# Shaping an antibody against a helix-turn-helix protein

The target, a helix-turn-helix domain-containing protein from Actinomycetes, possibly a single domain of it: VFGPLQMLSEYERTALLETVGDLVAYGGTIANIAERTHRHRNTVRRRLRDFTTLTGLDVTSTSDLAVTALALTVEQRRSHSG

The starting antibody Fv: VH: QVQLQESGPGLVAPSQSLSITCTVSGFSLSDDWVNWVRQPPGKGLEWLGMITSSGNPAYNSALKSRLSISKDNSKSQVFLKMNSLHTDDTARYYCARDGDLGFDYWGQGTTLTVSS VL: DIVLTQSPASLSASVGETVTITCRASGNVGWVLAWYQQKQGKSPQLLVYSTDDLADGVPSRFSGSGSGTQYSLKINSLQPEDFGSYYCQHQRKLPLTFGGGTKLEIK

Computed backbone of the complex, before any changes:
Amino acid sequence: VFGPLQMLSEYERTALLETVGDLVAYGGTIANIAERTHRHRNTVRRRLRDFTTLTGLDVTSTSDLAVTALALTVEQRRSHSG
Amino acid sequence: QVQLQESGPGLVAPSQSLSITCTVSGFSLSDDWVNWVRQPPGKGLEWLGMITSSGNPAYNSALKSRLSISKDNSKSQVFLKMNSLHTDDTARYYCARDGDLGFDYWGQGTTLTVSS
Amino acid sequence: DIVLTQSPASLSASVGETVTITCRASGNVGWVLAWYQQKQGKSPQLLVYSTDDLADGVPSRFSGSGSGTQYSLKINSLQPEDFGSYYCQHQRKLPLTFGGGTKLEIK
């Protein structure tokens, strides 16, 4: 699911997945996520756009958000298993 | 101030290859994506491909076998190569920055004519 | 690939009229749709991003709307400088695509 994010550097990929993870964890609007995480709204919007463009998953869709949430759980377990 | 400028050969024979350079200023290629778009005379815009800030390209599905996009961050240049040219590749070729949420800065474009 | 179909392909209108251009997608685009204006002999310019946000310097007589597979660009009270071509474009997934364009001409 996150394979297309290999087009990004590790730093960019980590930052992008952090923002997507915040959306999964807290829900709500882009503005609410930006406020809760102390980031500019445009930074959050760009990261969500890049995620959508590269993965094809639209995190504003309930089904794609569910796929995203599951994939984040799998990714977290993979990074922990080392 | 953000600027992009394309330069290319102008006229090329069929079956040969195209090489166009996009020289950028006012932003870093390590920060922003760059896209290539072409426009045949009197026709619409066609997306050709892009390159990410980390240097990984993606391409138009129909043209993928003939396209190569690369860049040199230290020279502030993005390169478009296209092989096996035919006359319907005649077009104006643009590079554009994908800023925050759209193609916010475009070069003036360079015309390629493919003619025998 | 997501195909964007614009209608009408061309349109004649007078200064002061209000026009609407539509963009229909072959699949859901969501919020990541943009509109560009191209005046004769010039490079395209970003008008609208994220469906309904105006780019810097774009007059408020332009507005975007839509969701899912149906999007519109509305131009209120046309001015002489608004004549030219208009393109929609999505960033929903790779590859990116443009609509076929709408040419807006003076009547």

The site centres on a helical stretch of the target from N42 to L54, rich in arginine. Beside it lie the G56 to T60 loop and a patch containing M7, L8 and E12.

Antibody residues are labelled heavy or light and numbered sequentially along each chain; unlabelled residues are the target's. Each variant is compared with its parent, the best design so far. All structures and binding effects here come from a model, and nothing has been measured.

## Heavy S53->A

What does heavy S53->A do to binding?

Prediction: Affinity is about the same. The serine, in CDR-H2, hydrogen bonds to E12, whereas alanine has no hydroxyl and only grazes it. That bond appears dispensable, and the parent stays.

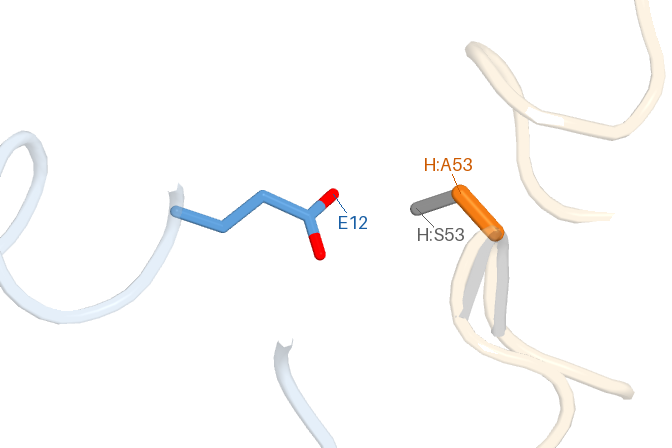
Heavy S53->A beside E12, with the old side chain gray, the new one orange and target residues blue. Here and below, any dashes link polar atoms that lie close in one sampled model; some don't hold up in repeat predictions, and the text doesn't count them.

## Heavy G102->S / light K93->E

How does the antibody fare with heavy G102->S / light K93->E?

Prediction: Affinity is far lower, and the variant is dropped. In the parent, the CDR-H3 glycine just brushes R49, and the CDR-L3 lysine brushes T52, T53 and G56. The variant has no reliable modelled pose. Such faint contacts do not explain the loss, and neither substitution can be singled out.

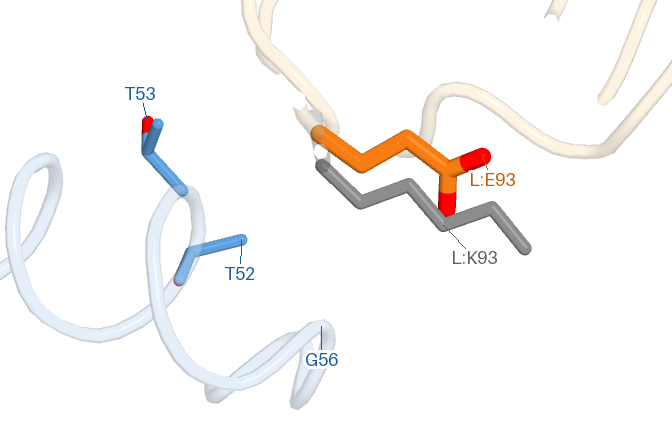
Light K93->E with T52, T53 and G56.

## Light L94->V

What follows from shortening a CDR-L3 side chain with light L94->V?

Prediction: Affinity falls steeply, so leucine stays. It rests against T53, and their backbones share a hydrogen bond. With valine, the model cannot place the antibody with confidence. A shorter side chain that branches next to the backbone may fail to support this close fit.

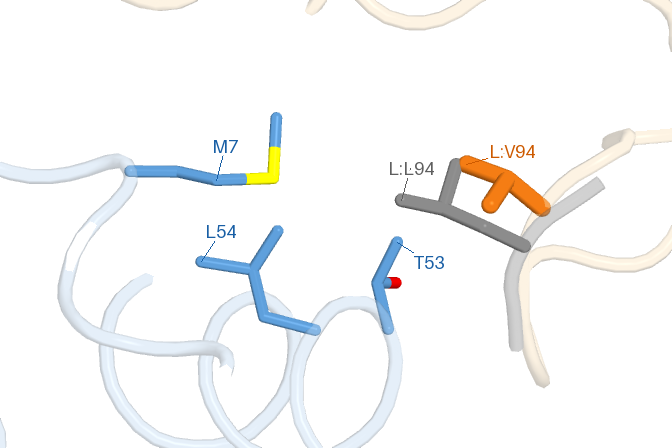
Light L94->V with M7, T53 and L54.

## Heavy S30->I / light S50->G / light L94->F

Where does heavy S30->I / light S50->G / light L94->F leave the design?

Prediction: Affinity is roughly unchanged, and the parent is retained. Heavy I30 loses serine's marginal contact with E12, and light G50 gives up a hydrogen bond to R45. Light F94 lacks the backbone bond to T53 but lies against both T53 and L54. Given the valine result, hydrophobic reach may matter here, though the other substitutions blur the comparison.

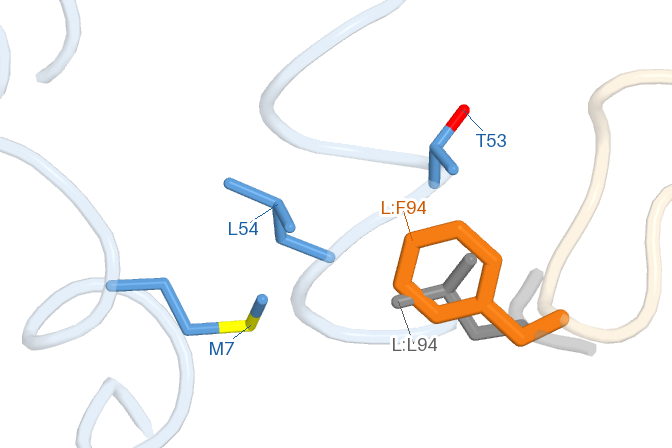
Light L94->F with M7, T53 and L54.

## Light Q91->E / light R92->H

What happens when light Q91->E / light R92->H makes CDR-L3 more negative?

Prediction: Affinity is far higher, and this variant becomes the parent. Light E91 turns glutamine's hydrogen bond with R49 into a salt bridge, keeping its backbone bond to T53. Light H92 still bonds to the G56 backbone but trades arginine's salt bridge with D64 for packing against D58.

Elsewhere, light N28 gains a hydrogen bond to D58, while heavy G99 and heavy L101 lose contacts with the helix's arginines. A better charge match is a plausible reason for the gain, but the two substitutions cannot be separated.

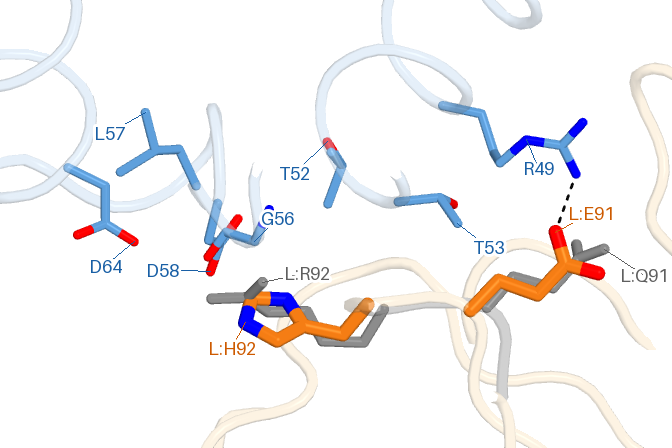
Light Q91->E / light R92->H with target residues including R49, G56, D58 and D64.

## Heavy D98->S

How does removing a CDR-H3 charge with heavy D98->S play out?

Prediction: Affinity hardly moves, and the parent stands. Aspartate forms a salt bridge with R49, while serine only skims R46 and R49. Light E91 also pairs with R49, which may make a second acid redundant.

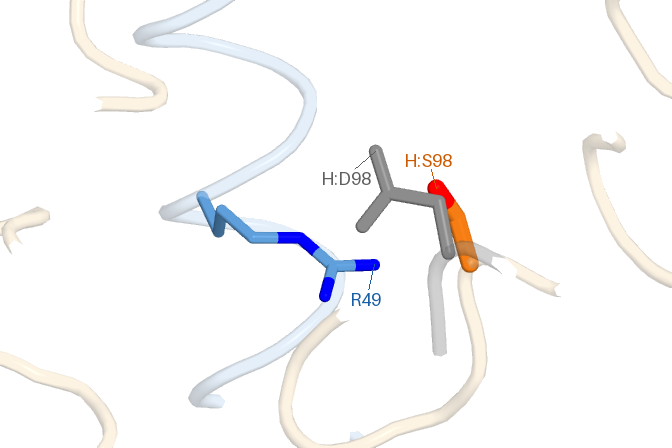
Heavy D98->S beside R49.

## Heavy D100->P

What comes of placing proline in CDR-H3 with heavy D100->P?

Prediction: Affinity is higher, and the proline is carried forward. Both residues sit against N42 and R46, and nearby heavy D98 gains a backbone hydrogen bond to R46. Proline restricts backbone rotation, so it may hold the loop in a shape that suits the helix.

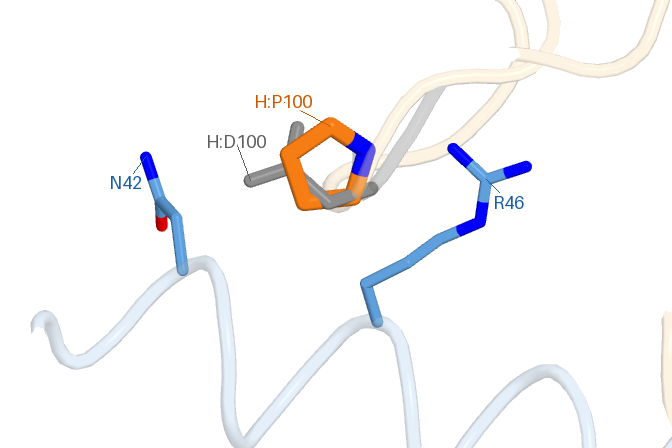
Heavy D100->P with N42 and R46.

## Heavy S53->T / heavy D98->L / light K93->Q

What is the joint effect of heavy S53->T / heavy D98->L / light K93->Q?

Prediction: Affinity is higher, and all three enter the parent. Heavy T53 preserves the hydrogen bond to E12, and light Q93 remains peripheral. Heavy L98 gives up the R49 salt bridge and the backbone bond to R46, packing against R49 instead. Arginine's hydrocarbon stem can suit a nonpolar neighbour.

Heavy W33 now reaches L8, heavy P100 bonds to R45 through its backbone, and light W31 packs against R45, although light D53 loses its salt bridge there. The credit belongs to the set.

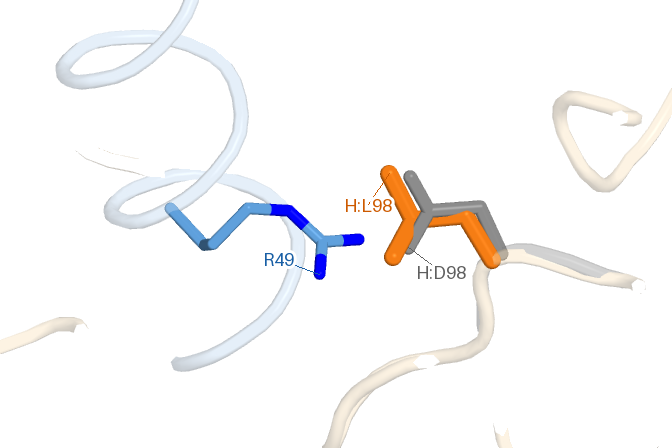
Heavy D98->L beside R49.

## Heavy S54->K / heavy P100->D / light L94->N

How does heavy S54->K / heavy P100->D / light L94->N compare?

Prediction: Affinity is much lower, and none is kept. Heavy K54 leans on M7 and L8 but lacks serine's hydrogen bond to the M7 backbone. Heavy D100 gains a salt bridge with R46. Light N94 loses leucine's packing and backbone bond with T53.

Earlier variants cast suspicion on removing either the proline or the leucine, though the blame cannot be divided. An added salt bridge is no guarantee of higher predicted affinity.

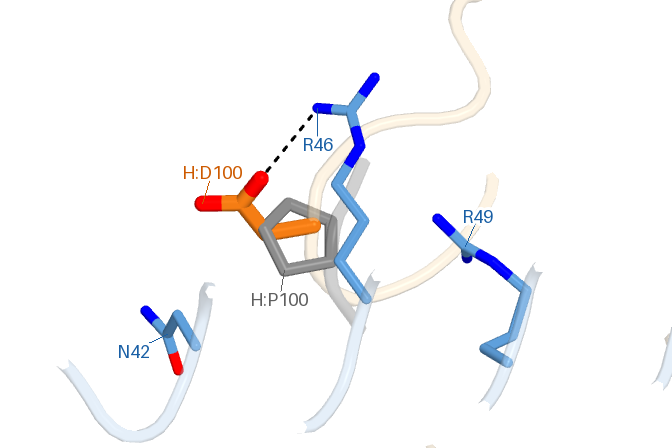
Heavy P100->D with N42, R46 and R49.

## Heavy N56->T

What does heavy N56->T change in CDR-H2?

Prediction: Affinity stays level, so the parent remains. Threonine, like asparagine, rests against M7 and hydrogen bonds to its backbone. Either small polar side chain seems able to do the job.

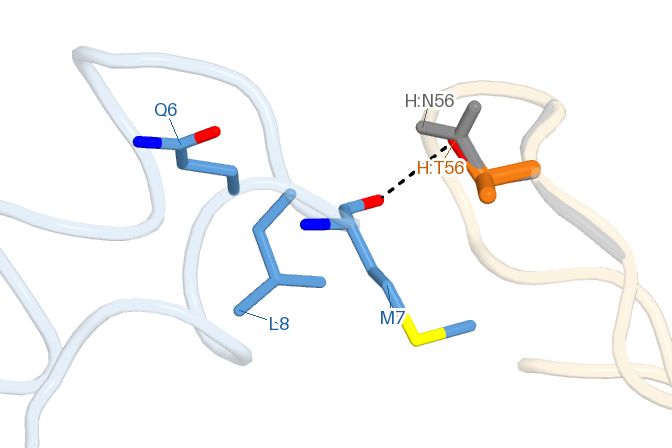
Heavy N56->T with Q6, M7 and L8.

## Heavy A58->V / light L96->T

What results from heavy A58->V / light L96->T?

Prediction: Affinity drops sharply, and the pair is discarded. Before and after, the heavy position only grazes M7 and the light position only grazes T53. Elsewhere, heavy S54 trades packing on L8 for a bond to the S9 backbone, and light N28 loses its bond to D58. These modest shifts do not clearly explain so large a loss; the antibody's own loop packing may be disturbed.

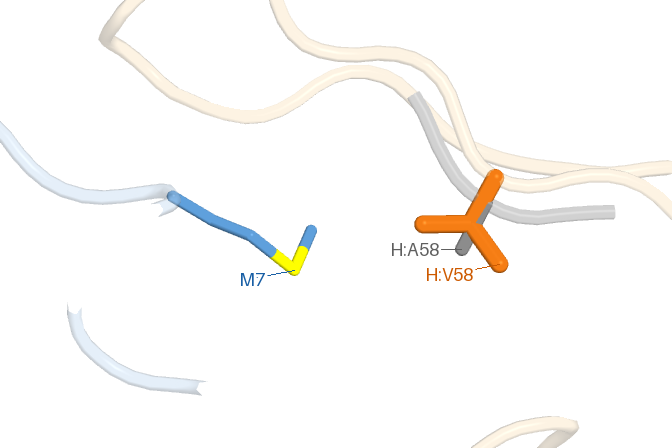
Heavy A58->V beside M7.

## Heavy T52->M

How does the longer side chain of heavy T52->M fare in CDR-H2?

Prediction: Affinity is similar, and threonine stays. It packs against M7 and L8 and hydrogen bonds to the M7 backbone. Methionine loses that bond and contacts M7 and L54, while heavy W33 loses touch with L8. Nonpolar packing may be enough here.

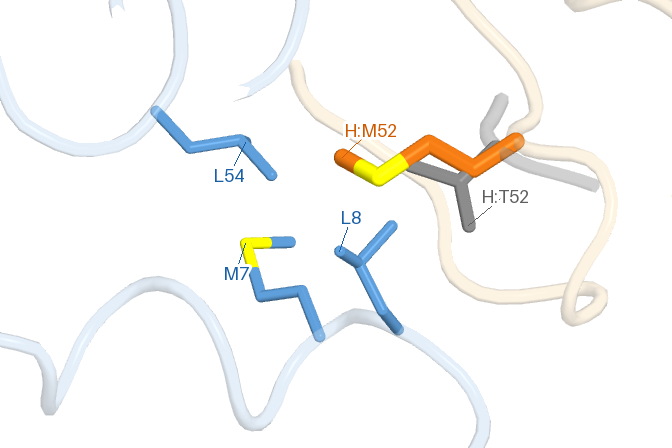
Heavy T52->M with M7, L8 and L54.

## Light W31->E

What happens when light W31->E puts an acid in CDR-L1?

Prediction: Affinity is lower, and tryptophan is retained. Its broad ring lies against R45, L48, R49, V59 and T60, and it hydrogen bonds to T52. Glutamate makes no lasting target contact despite the nearby arginines, and heavy P100 loses its backbone bond to R45. This surface seems to need a large, mostly nonpolar partner.

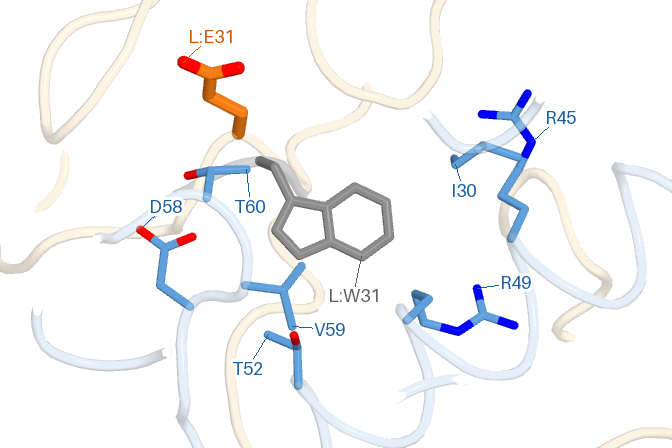
Light W31->E with target residues including R45, R49, T52, V59 and T60.

## Heavy D31->Y

What does an aromatic ring bring to CDR-H1 in heavy D31->Y?

Prediction: Affinity is essentially unchanged, and the parent carries on. Both residues hydrogen bond to R46 through their backbone, which probably explains why the side chain matters little.

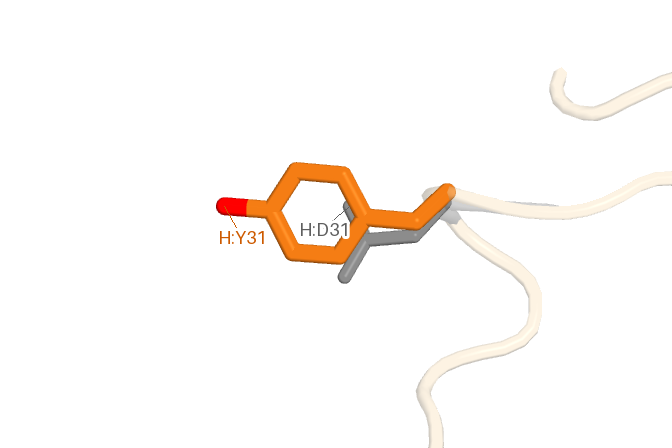
Heavy D31->Y, with no target residue near enough to be drawn.

## Heavy T52->I

How does heavy T52->I, which keeps threonine's branching, compare?

Prediction: Affinity is comparable, so the substitution is not adopted. Isoleucine still packs against M7 and L8 but cannot make threonine's hydrogen bond, and heavy W33 again loses L8. As with methionine, the hydroxyl looks optional.

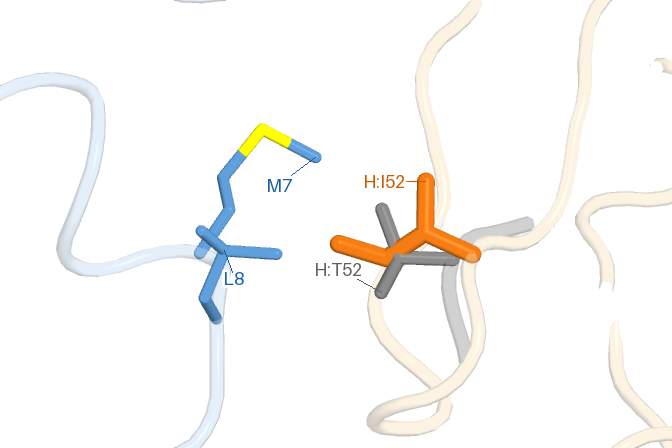
Heavy T52->I with M7 and L8.

## Heavy D32->Y / light W31->M / light H92->N

What is the outcome of heavy D32->Y / light W31->M / light H92->N?

Prediction: Affinity is lower, and the parent is kept. Heavy Y32 loses the salt bridge with R46. Light M31 still covers L48, V59 and T60, but not R45, R49 or T52. Light N92 loses histidine's bond to the G56 backbone and its packing against D58. Any of these could contribute, though only the loss of tryptophan echoes an isolated result.

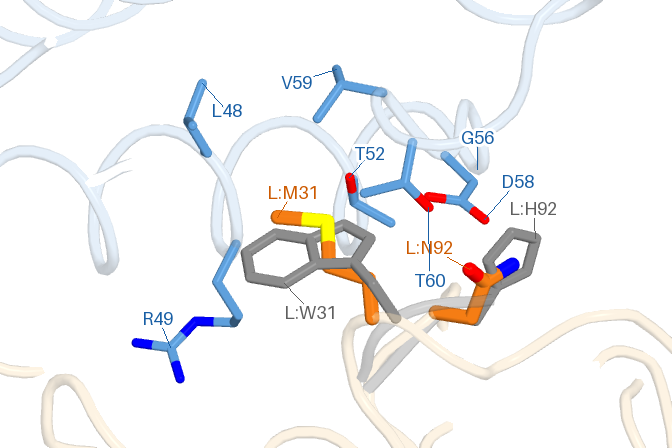
Light W31->M / light H92->N with target residues including L48, R49, G56, D58 and V59.

## The final design

The best design overall carries heavy S53->T / heavy D98->L / heavy D100->P / light Q91->E / light R92->H / light K93->Q. Its predicted affinity is far higher than that of the starting antibody, and its interface is modelled with confidence.

Its sequence: VH: QVQLQESGPGLVAPSQSLSITCTVSGFSLSDDWVNWVRQPPGKGLEWLGMITTSGNPAYNSALKSRLSISKDNSKSQVFLKMNSLHTDDTARYYCARLGPLGFDYWGQGTTLTVSS VL: DIVLTQSPASLSASVGETVTITCRASGNVGWVLAWYQQKQGKSPQLLVYSTDDLADGVPSRFSGSGSGTQYSLKINSLQPEDFGSYYCQHEHQLPLTFGGGTKLEIK

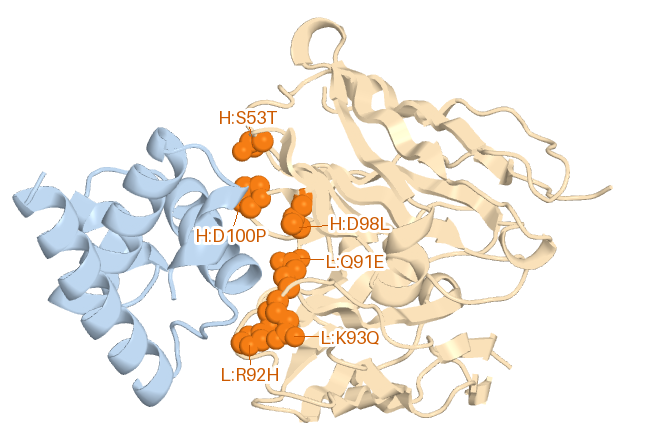
The whole final complex, with the target pale blue, the antibody pale orange and side chains that differ from the start as orange spheres.

## What this target wants

Along the arginine-rich helix, the predictions favor a few paired charges amid close packing. Light E91 pairs with R49 and heavy D32 with R46, while heavy L98 lies against R49 and heavy P100 against N42 and R46. The clearest single-substitution evidence supports proline at heavy 100, a broad aromatic ring at light 31, and a hydrophobic side chain with leucine's reach at light 94, against T53.

Light H92 meets G56 and D58, and is supported as a pair with light E91. Heavy W33 spans L8, D50, T53 and L54, but is never varied. Heavy 31, 52, 53 and 56 tolerate the alternatives tried alone.

The predictions argue against adding acids merely because arginines are near, as at light 31 and heavy 100, and against shortening light L94. They also urge caution at heavy G102, heavy A58 and light L96: these hardly touch the target, yet each is changed in a variant with far lower predicted affinity.